Design review of a nanobody against a Hydrogenophaga TonB family protein

The starting design was a 125-residue nanobody (VHH) modelled against a TonB family protein from Hydrogenophaga, with CDR3 lying along a target strand and CDR2 beside the target's N-terminal segment. All structures and binding effects described here were computed, and none is an experimental finding. Residues are numbered sequentially along each chain, not by an antibody scheme.

Target, possibly a single domain of the protein: MKAITVVAPDYPKWISKVHSGSVLIRFTINPLGLVTGVTPRPDDNPELVRLMTEALETWRFEPPLRDGKPTSVRMNLPFRFAVQ

Starting nanobody: QVQLQESGGGLVQPGGSLRLSCAASGFVDSILAVGWFRQAPGKEREFVAASLLLLKRTNYADSVKGRFTISTDNAKNTVYLQMNSLNSGDTAVYYCAASSELTFKGTRESDYSYWGQGTQVTVSS

A model of the two together, with the target as the first chain:
Amino acid sequence: MKAITVVAPDYPKWISKVHSGSVLIRFTINPLGLVTGVTPRPDDNPELVRLMTEALETWRFEPPLRDGKPTSVRMNLPFRFAVQ
Amino acid sequence: QVQLQESGGGLVQPGGSLRLSCAASGFVDSILAVGWFRQAPGKEREFVAASLLLLKRTNYADSVKGRFTISTDNAKNTVYLQMNSLNSGDTAVYYCAASSELTFKGTRESDYSYWGQGTQVTVSS
């Protein structure tokens, strides 16, 4: 799995002083390399989830392959939002 | 679990070069970011360099930009810091750090969960 386009969430300093921590987000990279199925944990900070989801929707990956054929890959990644 | 061990520190002349190594062991496939920090006597630990592996980006502190280079060798699970044009302001204990969480800058200590014990670099005049 190889990222082509990864844009950081819009996380300004003033938000970081009120909202910080980690979120764990599931998402799918489909056979075209696009992000779909963005699913956060219910109890994660909703503002951080919103920021990360907006960024994730713009991400692009090399189309994933299994046995040389296009496939979907499910991701479950922790994202860290540190106080600035 | 990730363990980090720095090596390669020592005494060097001003203007000289040194390469630090950081060997990673344990669950190394989970690492998403690596970094170097340093602490001079009586000062707080400060950011030096970061490599954000999934993002394929590197960041450097202004004081080392153009002189230091962070790199990795995945076959050896090792992170390097190449330090050129050293001066007395670079004297410090250097720490390797790693994170299994995706971060976007890697410039804060709180971005990293795993830390080495440090290696001393002394630039003598």

In CDR3, L102 made backbone-to-backbone hydrogen bonds with target P78 and R80 and rested against target F79. Its neighbour E101 lay against the same proline and arginine, forming a salt bridge to the latter and a hydrogen bond to target S22. Binder F104 sat among target A8, P9, M52, W59 and F79. Further along, binder K105 and R108 met target Q84, and the backbone of binder S110 hydrogen-bonded to target R80. In CDR2, L54 and L55 touched target M1 and V6 respectively, while K56 stood near the like charge of target K2.

All mutations were in the binder. Each mutant was built from and compared with the reference, meaning the best design up to that point.

Mutant 1. The predicted outcome of S100R was no real change in binding. Serine at this CDR3 position only grazed target P78, and the much longer arginine did no more, which suggests that the side chain had little part in the interface. The starting design remained the reference.

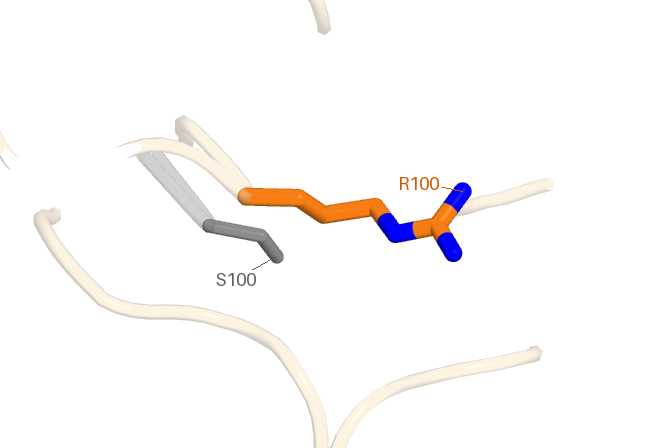
S100R, with no target residue near enough to draw; close-ups show the old side chain in gray, the new one in orange and any target residues in blue. Only one of the repeated predictions is pictured each time, with dashes for its possible hydrogen bonds; only those that persist from model to model count as bonds in the text.

Mutant 2. The binder was altered by E101L/S110W, and its predicted grip loosened. The mutant could not be placed reliably on the target, so only the old contacts offer a reason. Leucine cannot reproduce the glutamate's hydrogen bond to target S22 or its salt bridge to target R80, and tryptophan added bulk where the binder's backbone had met that arginine. Either could have been responsible, and neither was kept.

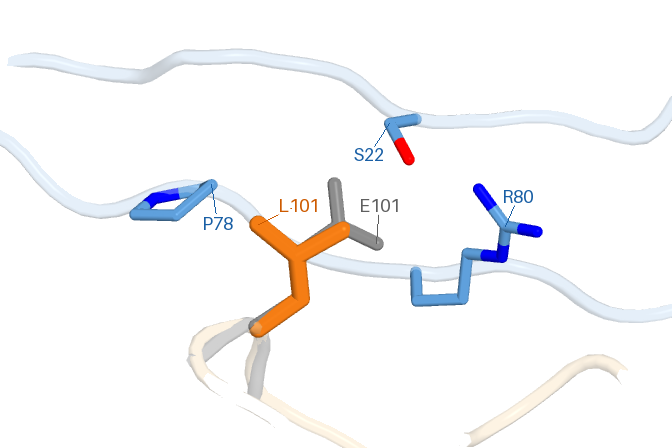
E101L laid onto the earlier design's pose, with target S22, P78 and R80.

Mutant 3. With D111V, the binder was expected to bind much more tightly. The CDR3 aspartate had only brushed target R80 and A82, forming no salt bridge despite its charge. Valine settled against R80, and binder R108 gained contact with target A82, although the backbone hydrogen bond from binder S110 was lost. An arginine has a hydrocarbon stem as well as a charged tip, and a compact nonpolar neighbour plausibly suited it better here than an unpaired carboxylate. This mutant became the reference.

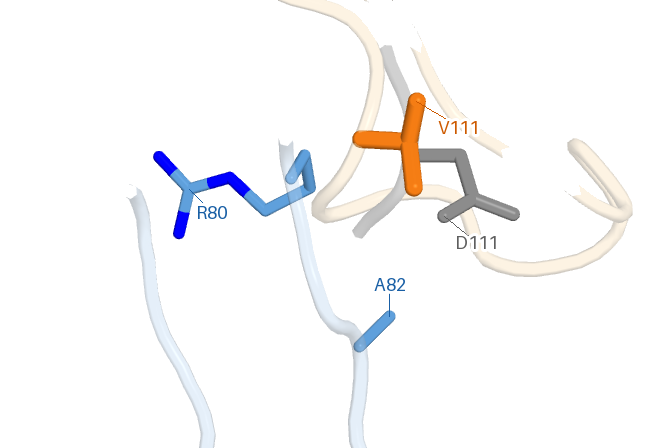
D111V with target R80 and A82.

Mutant 4. S100H/L102I resulted in a large predicted loss of binding and was set aside. No dependable bound arrangement emerged. Binder S100 had been marginal, whereas L102 had paired with the target strand and leaned on target F79. Isoleucine branches closer to the backbone and may have disturbed that fit, but its effect cannot be separated from the histidine's.

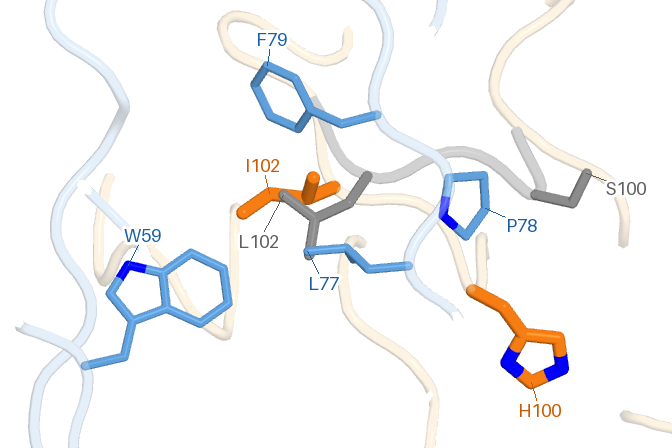
S100H/L102I with target W59, L77, P78 and F79.

Mutant 5. E101W was introduced alone, and the modelled hold on the target weakened sharply. The glutamate had engaged both the hydroxyl-bearing S22 and the positively charged R80 of the target; with tryptophan, the binder's position became uncertain. This single mutation showed that position 101 mattered, though the cause could have been the missing carboxylate, the large ring or both. Glutamate was retained.

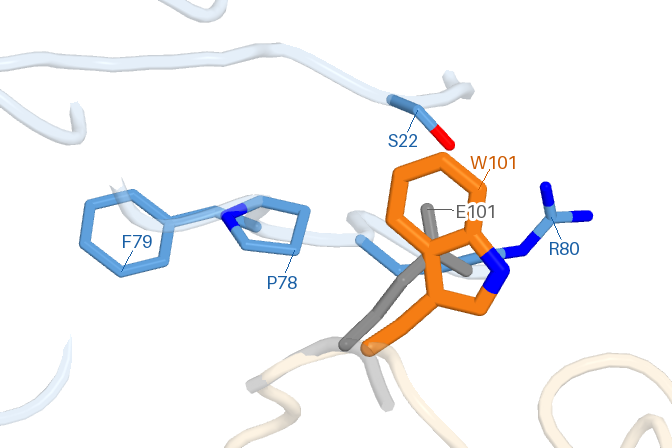
E101W with target S22, P78, F79 and R80.

Mutant 6. With K56R, the binder was expected to bind about as tightly as before. The CDR2 lysine had been close to the positive charge of target K2. Arginine lay against that residue and hydrogen-bonded to the backbone of target A3. It still placed one positive charge near another, which may be why the added contacts brought no clear benefit. The reference stayed as it was.

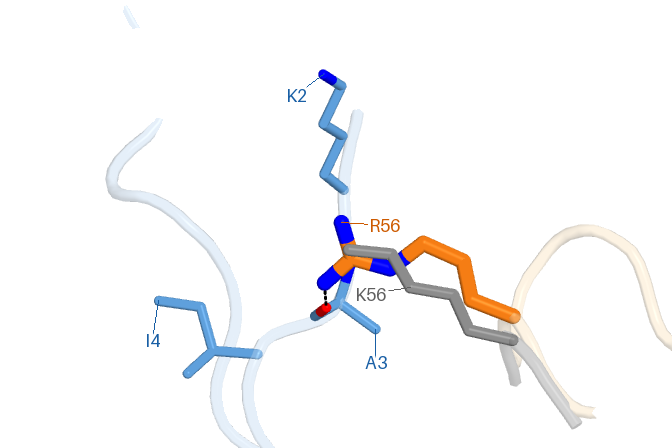
K56R with target K2, A3 and I4.

Mutant 7. The computed outcome of S100V/L102R was a severe loss of binding. The complex was too uncertain for new contacts to be read. Arginine put a charge where leucine had met the aromatic ring of target F79, a likelier source of trouble than valine at the lightly engaged position 100. That remains an inference, since the two came together, and both were dropped.

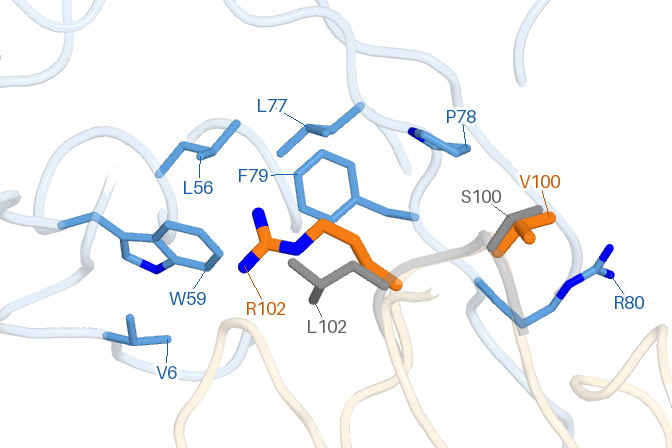
S100V/L102R laid onto the earlier design's pose, with target V6, L56, W59, L77, P78, F79 and R80.

Mutant 8. The binder received F104Y, and its predicted grip slackened. Phenylalanine had occupied a largely nonpolar patch formed by target A8, P9, M52, W59 and F79. Tyrosine kept only A8 of these and met target Y11 and Q84 instead, as though its hydroxyl had steered the ring toward more polar surroundings. Binder K105 also lost its hydrogen bond to target Q84. New contacts from binder L32, L54 and K56 did not make up the difference, and phenylalanine stayed.

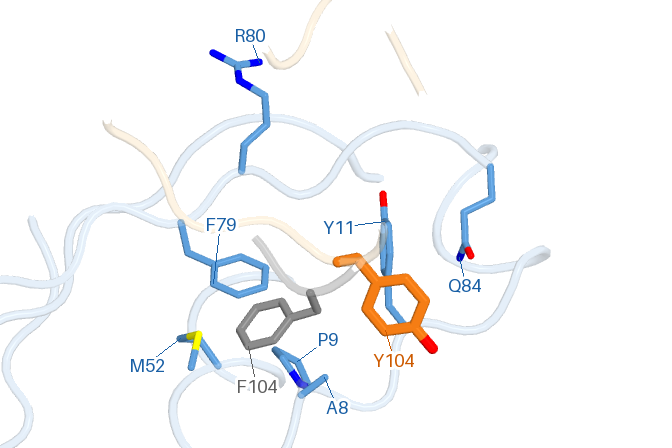
F104Y with target A8, P9, Y11, M52, F79, R80 and Q84.

Mutant 9. With L32I/E101Y, binding was expected to be far weaker. The mutant had no trustworthy placement. Binder L32, in CDR1, had made no steady contact in the reference, so suspicion fell mainly on the tyrosine. Like tryptophan before it, it put a neutral ring in place of the charge that paired with target R80. The pair was not carried forward.

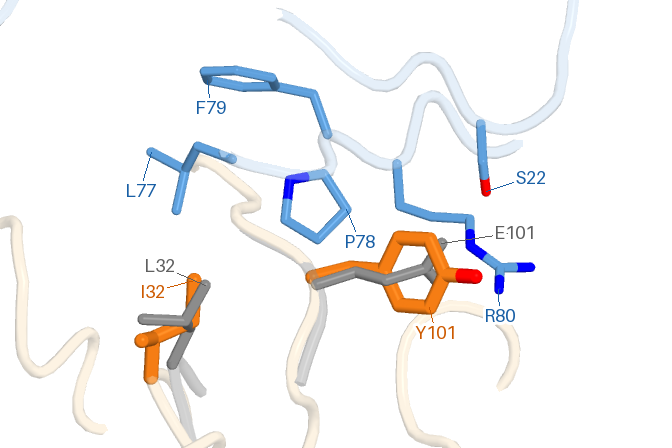
L32I/E101Y with target S22, L77, P78, F79 and R80.

Mutant 10. L54N/E101D led to a large drop in predicted binding and was discarded. Again the bound position was unresolved. Aspartate keeps the negative charge but is one carbon shorter than glutamate, so it may have been unable to span target S22 and R80. Binder L54 had only skimmed target A3 and L77, yet making it polar could also have contributed, leaving the need for glutamate's length plausible but unproven.

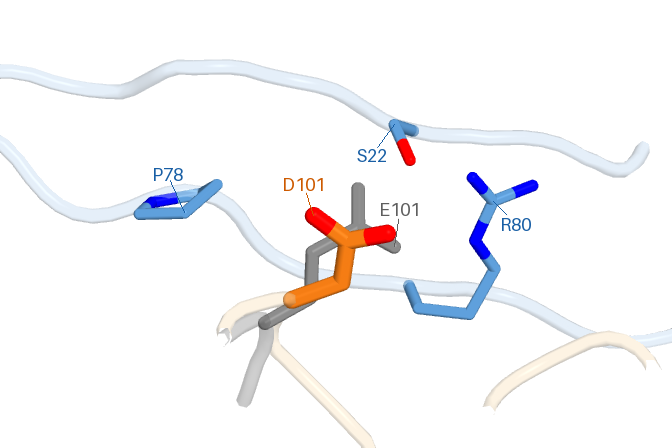
E101D laid onto the earlier design's pose, with target S22, P78 and R80.

Mutant 11. The binder was changed by L54I/S100L, and its modelled grip stayed much as it was. Isoleucine at 54 made firmer contact with target L77, while leucine at 100 remained at the fringe of target P78, as serine had. Elsewhere, binder V111 ceased to rest against target R80. The gain and the loss may have offset each other, and the reference was unchanged.

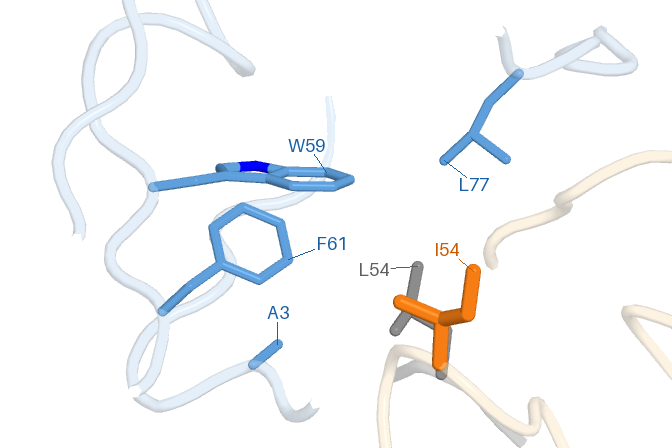
L54I with target A3, W59, F61 and L77.

Mutant 12. With K105Q/S113D, the binder was predicted to bind far more tightly. Lysine at 105 had hydrogen-bonded to target Q84; glutamine instead lay against target Y11 and A82 and hydrogen-bonded to the A82 backbone. Serine at 113 had lacked a steady partner, whereas aspartate formed a salt bridge with target R80, joining binder E101 on that arginine. Binder L32 and L102 picked up target P78 and L77 respectively, and binder F104 traded target M52 and F79 for V6, while binder R108 left target A82. Both the added charge pair and the glutamine's fit could have helped, and their shares were not separated. This mutant became the reference, with D111V already in place.

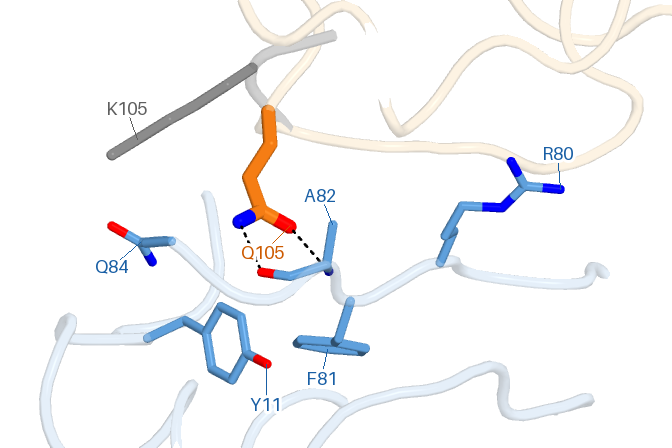
K105Q with target Y11, R80, F81, A82 and Q84.

Mutant 13. The predicted result of S99T/E101M was a large loss of binding. Threonine at 99, like serine, hardly reached target R80. Methionine at 101 still lay against target P78 and R80, but without the salt bridge or the hydrogen bond to target S22. Binder L32, L55 and L102 also lost nonpolar contacts. Although the threonine cannot be excluded as a cause, filling the glutamate's space appeared to be no substitute for its polar bonds. Neither mutation was adopted.

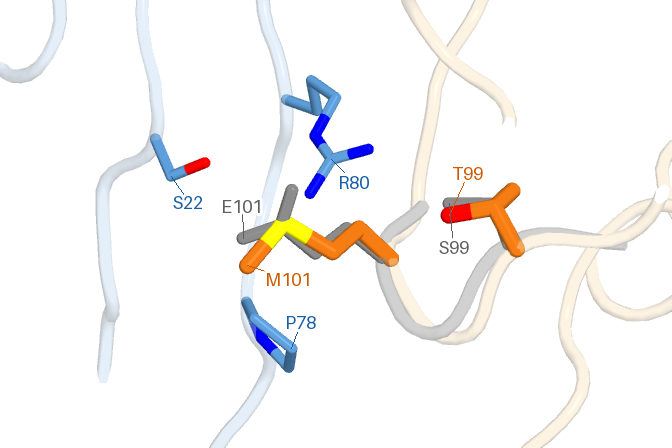
S99T/E101M with target S22, P78 and R80.

Mutant 14. The binder was given V111L/Y112R, and its computed hold weakened. Valine at 111 had by now both a side-chain contact and a backbone hydrogen bond with target R80, whereas leucine scarcely touched it. At 112, a marginal tyrosine gave way to a positive charge near that same target arginine. Poorer fit and repulsion were both credible causes. Renewed contacts from binder F104 and S110 did not compensate, and the reference stood.

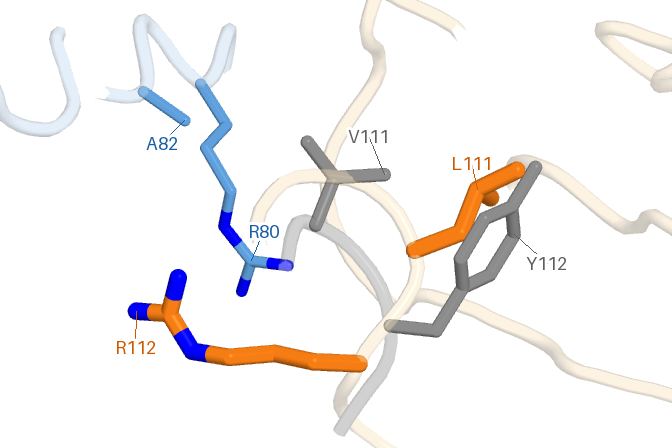
V111L/Y112R with target R80 and A82.

Mutant 15. With V111Y/D113N, much weaker binding was expected. Tyrosine at 111 lay against target A82 and gave up the valine's hold on target R80. Asparagine at 113, similar in shape to aspartate but neutral, made only glancing contact with R80. Binder E101 lost its salt bridge as well, so the arginine was deprived of both acidic partners. That combined disruption probably explains the size of the loss, and the pair was rejected.

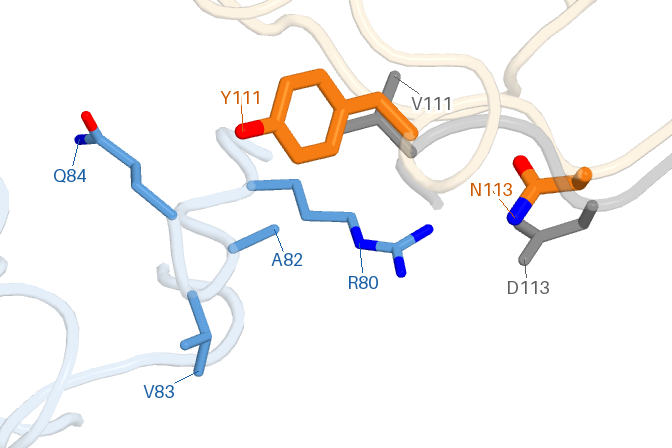
V111Y/D113N with target R80, A82, V83 and Q84.

Mutant 16. S100R, now made in the newer reference, again gave no real change in predicted binding. Arginine remained on the edge of target P78, and a backbone hydrogen bond to target R80 passed from binder V111 to S110, apparently an even exchange. Serine was kept.

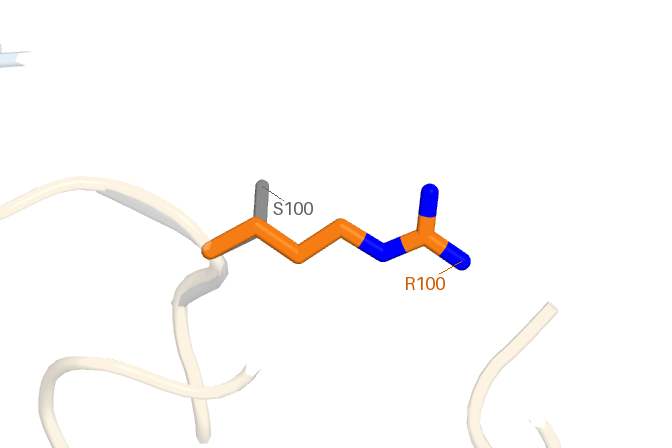
S100R, with no target residue close enough to be shown.

Mutant 17. The binder was altered by R108L, and its predicted grip loosened greatly. Arginine had rested against target Q84; leucine found no stable contact, and the binder shifted on the target. Binder L102 lost target L77, binder Q105 no longer nestled against target A82, and the binder V111 backbone lost its bond to target R80. The arginine may therefore have helped position CDR3 as a whole, a role its modest direct contact would not have suggested. It was retained.

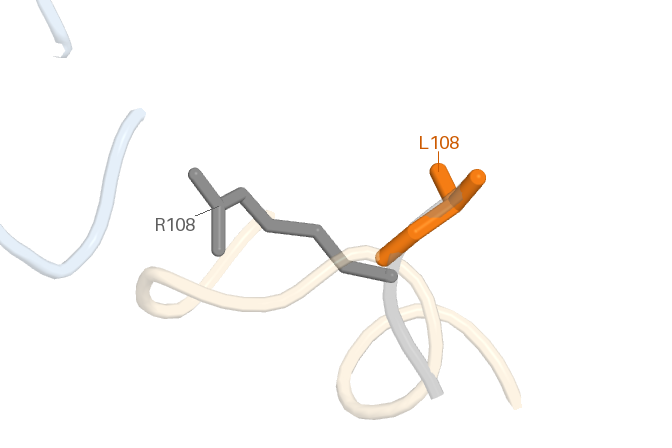
R108L with the old binder laid onto the new pose and no target residue near enough to draw.

Mutant 18. With R57Y/T103S, the binder was expected to bind more tightly. In CDR2, tyrosine kept the arginine's contact with target V6 but lost its hydrogen bond to that residue's backbone. In CDR3, threonine had been only just in reach of target R80, while serine lay against it and hydrogen-bonded to its backbone, perhaps because removing a methyl group allowed a closer approach. Binder S110 regained its backbone bond to R80 and binder Q105 moved its side-chain contact from target A82 to Q84, while binder R108 and V111 lost side-chain contacts. The serine offers the readier explanation, but neither mutation was tested alone. Both were carried forward.

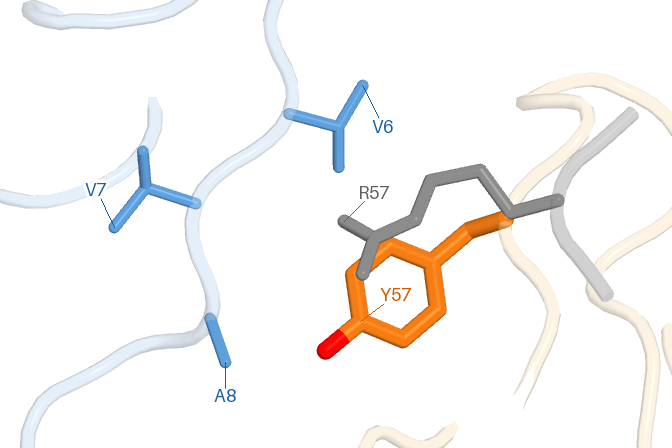
R57Y with target V6, V7 and A8.

The best design overall was mutant 18, which carried R57Y/T103S/K105Q/D111V/S113D relative to the start. It was predicted to bind far better than the starting nanobody, and its interface was modelled with confidence.

Final nanobody: QVQLQESGGGLVQPGGSLRLSCAASGFVDSILAVGWFRQAPGKEREFVAASLLLLKYTNYADSVKGRFTISTDNAKNTVYLQMNSLNSGDTAVYYCAASSELSFQGTRESVYDYWGQGTQVTVSS

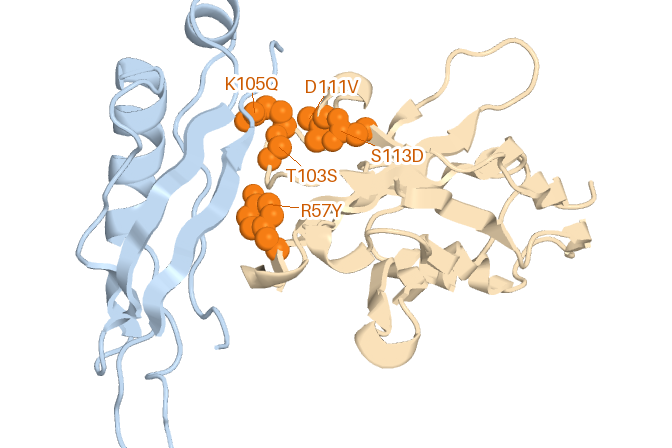
The whole final complex, with the target in pale blue, the binder in pale orange and the side chains that differ from the start as orange spheres.

Above all, the predictions favored a CDR3 that paired with the target strand from P78 to R80 and surrounded that arginine. In the final binder, E101 and D113 supplied salt bridges, L102 paired with the strand while covering target L77 and F79, S103 bonded to the arginine's backbone, and the backbones of S110 and V111 added hydrogen bonds. Glutamate at 101 was the most consistent preference, since every mutant that replaced it fared worse. Valine at 111 was strongly preferred to aspartate.

Around this core, the favored binder had phenylalanine at 104 for the nonpolar patch near target P9 and W59, glutamine at 105 for target Y11 and A82, and L55 and Y57 against target V6. The support for binder Y57, S103, Q105 and D113 came only from paired mutations. Arginine at 108 appeared worth keeping, although it had no steady contact in the final complex. Binder positions 54, 56 and 100 accepted some substitutions without predicted gain.

The predictions argued directly against tryptophan at binder position 101, tyrosine at 104 and leucine at 108. Less directly, through paired mutations, they argued against replacing L102, enlarging V111, neutralizing D113 or placing a positive charge at 112 beside target R80.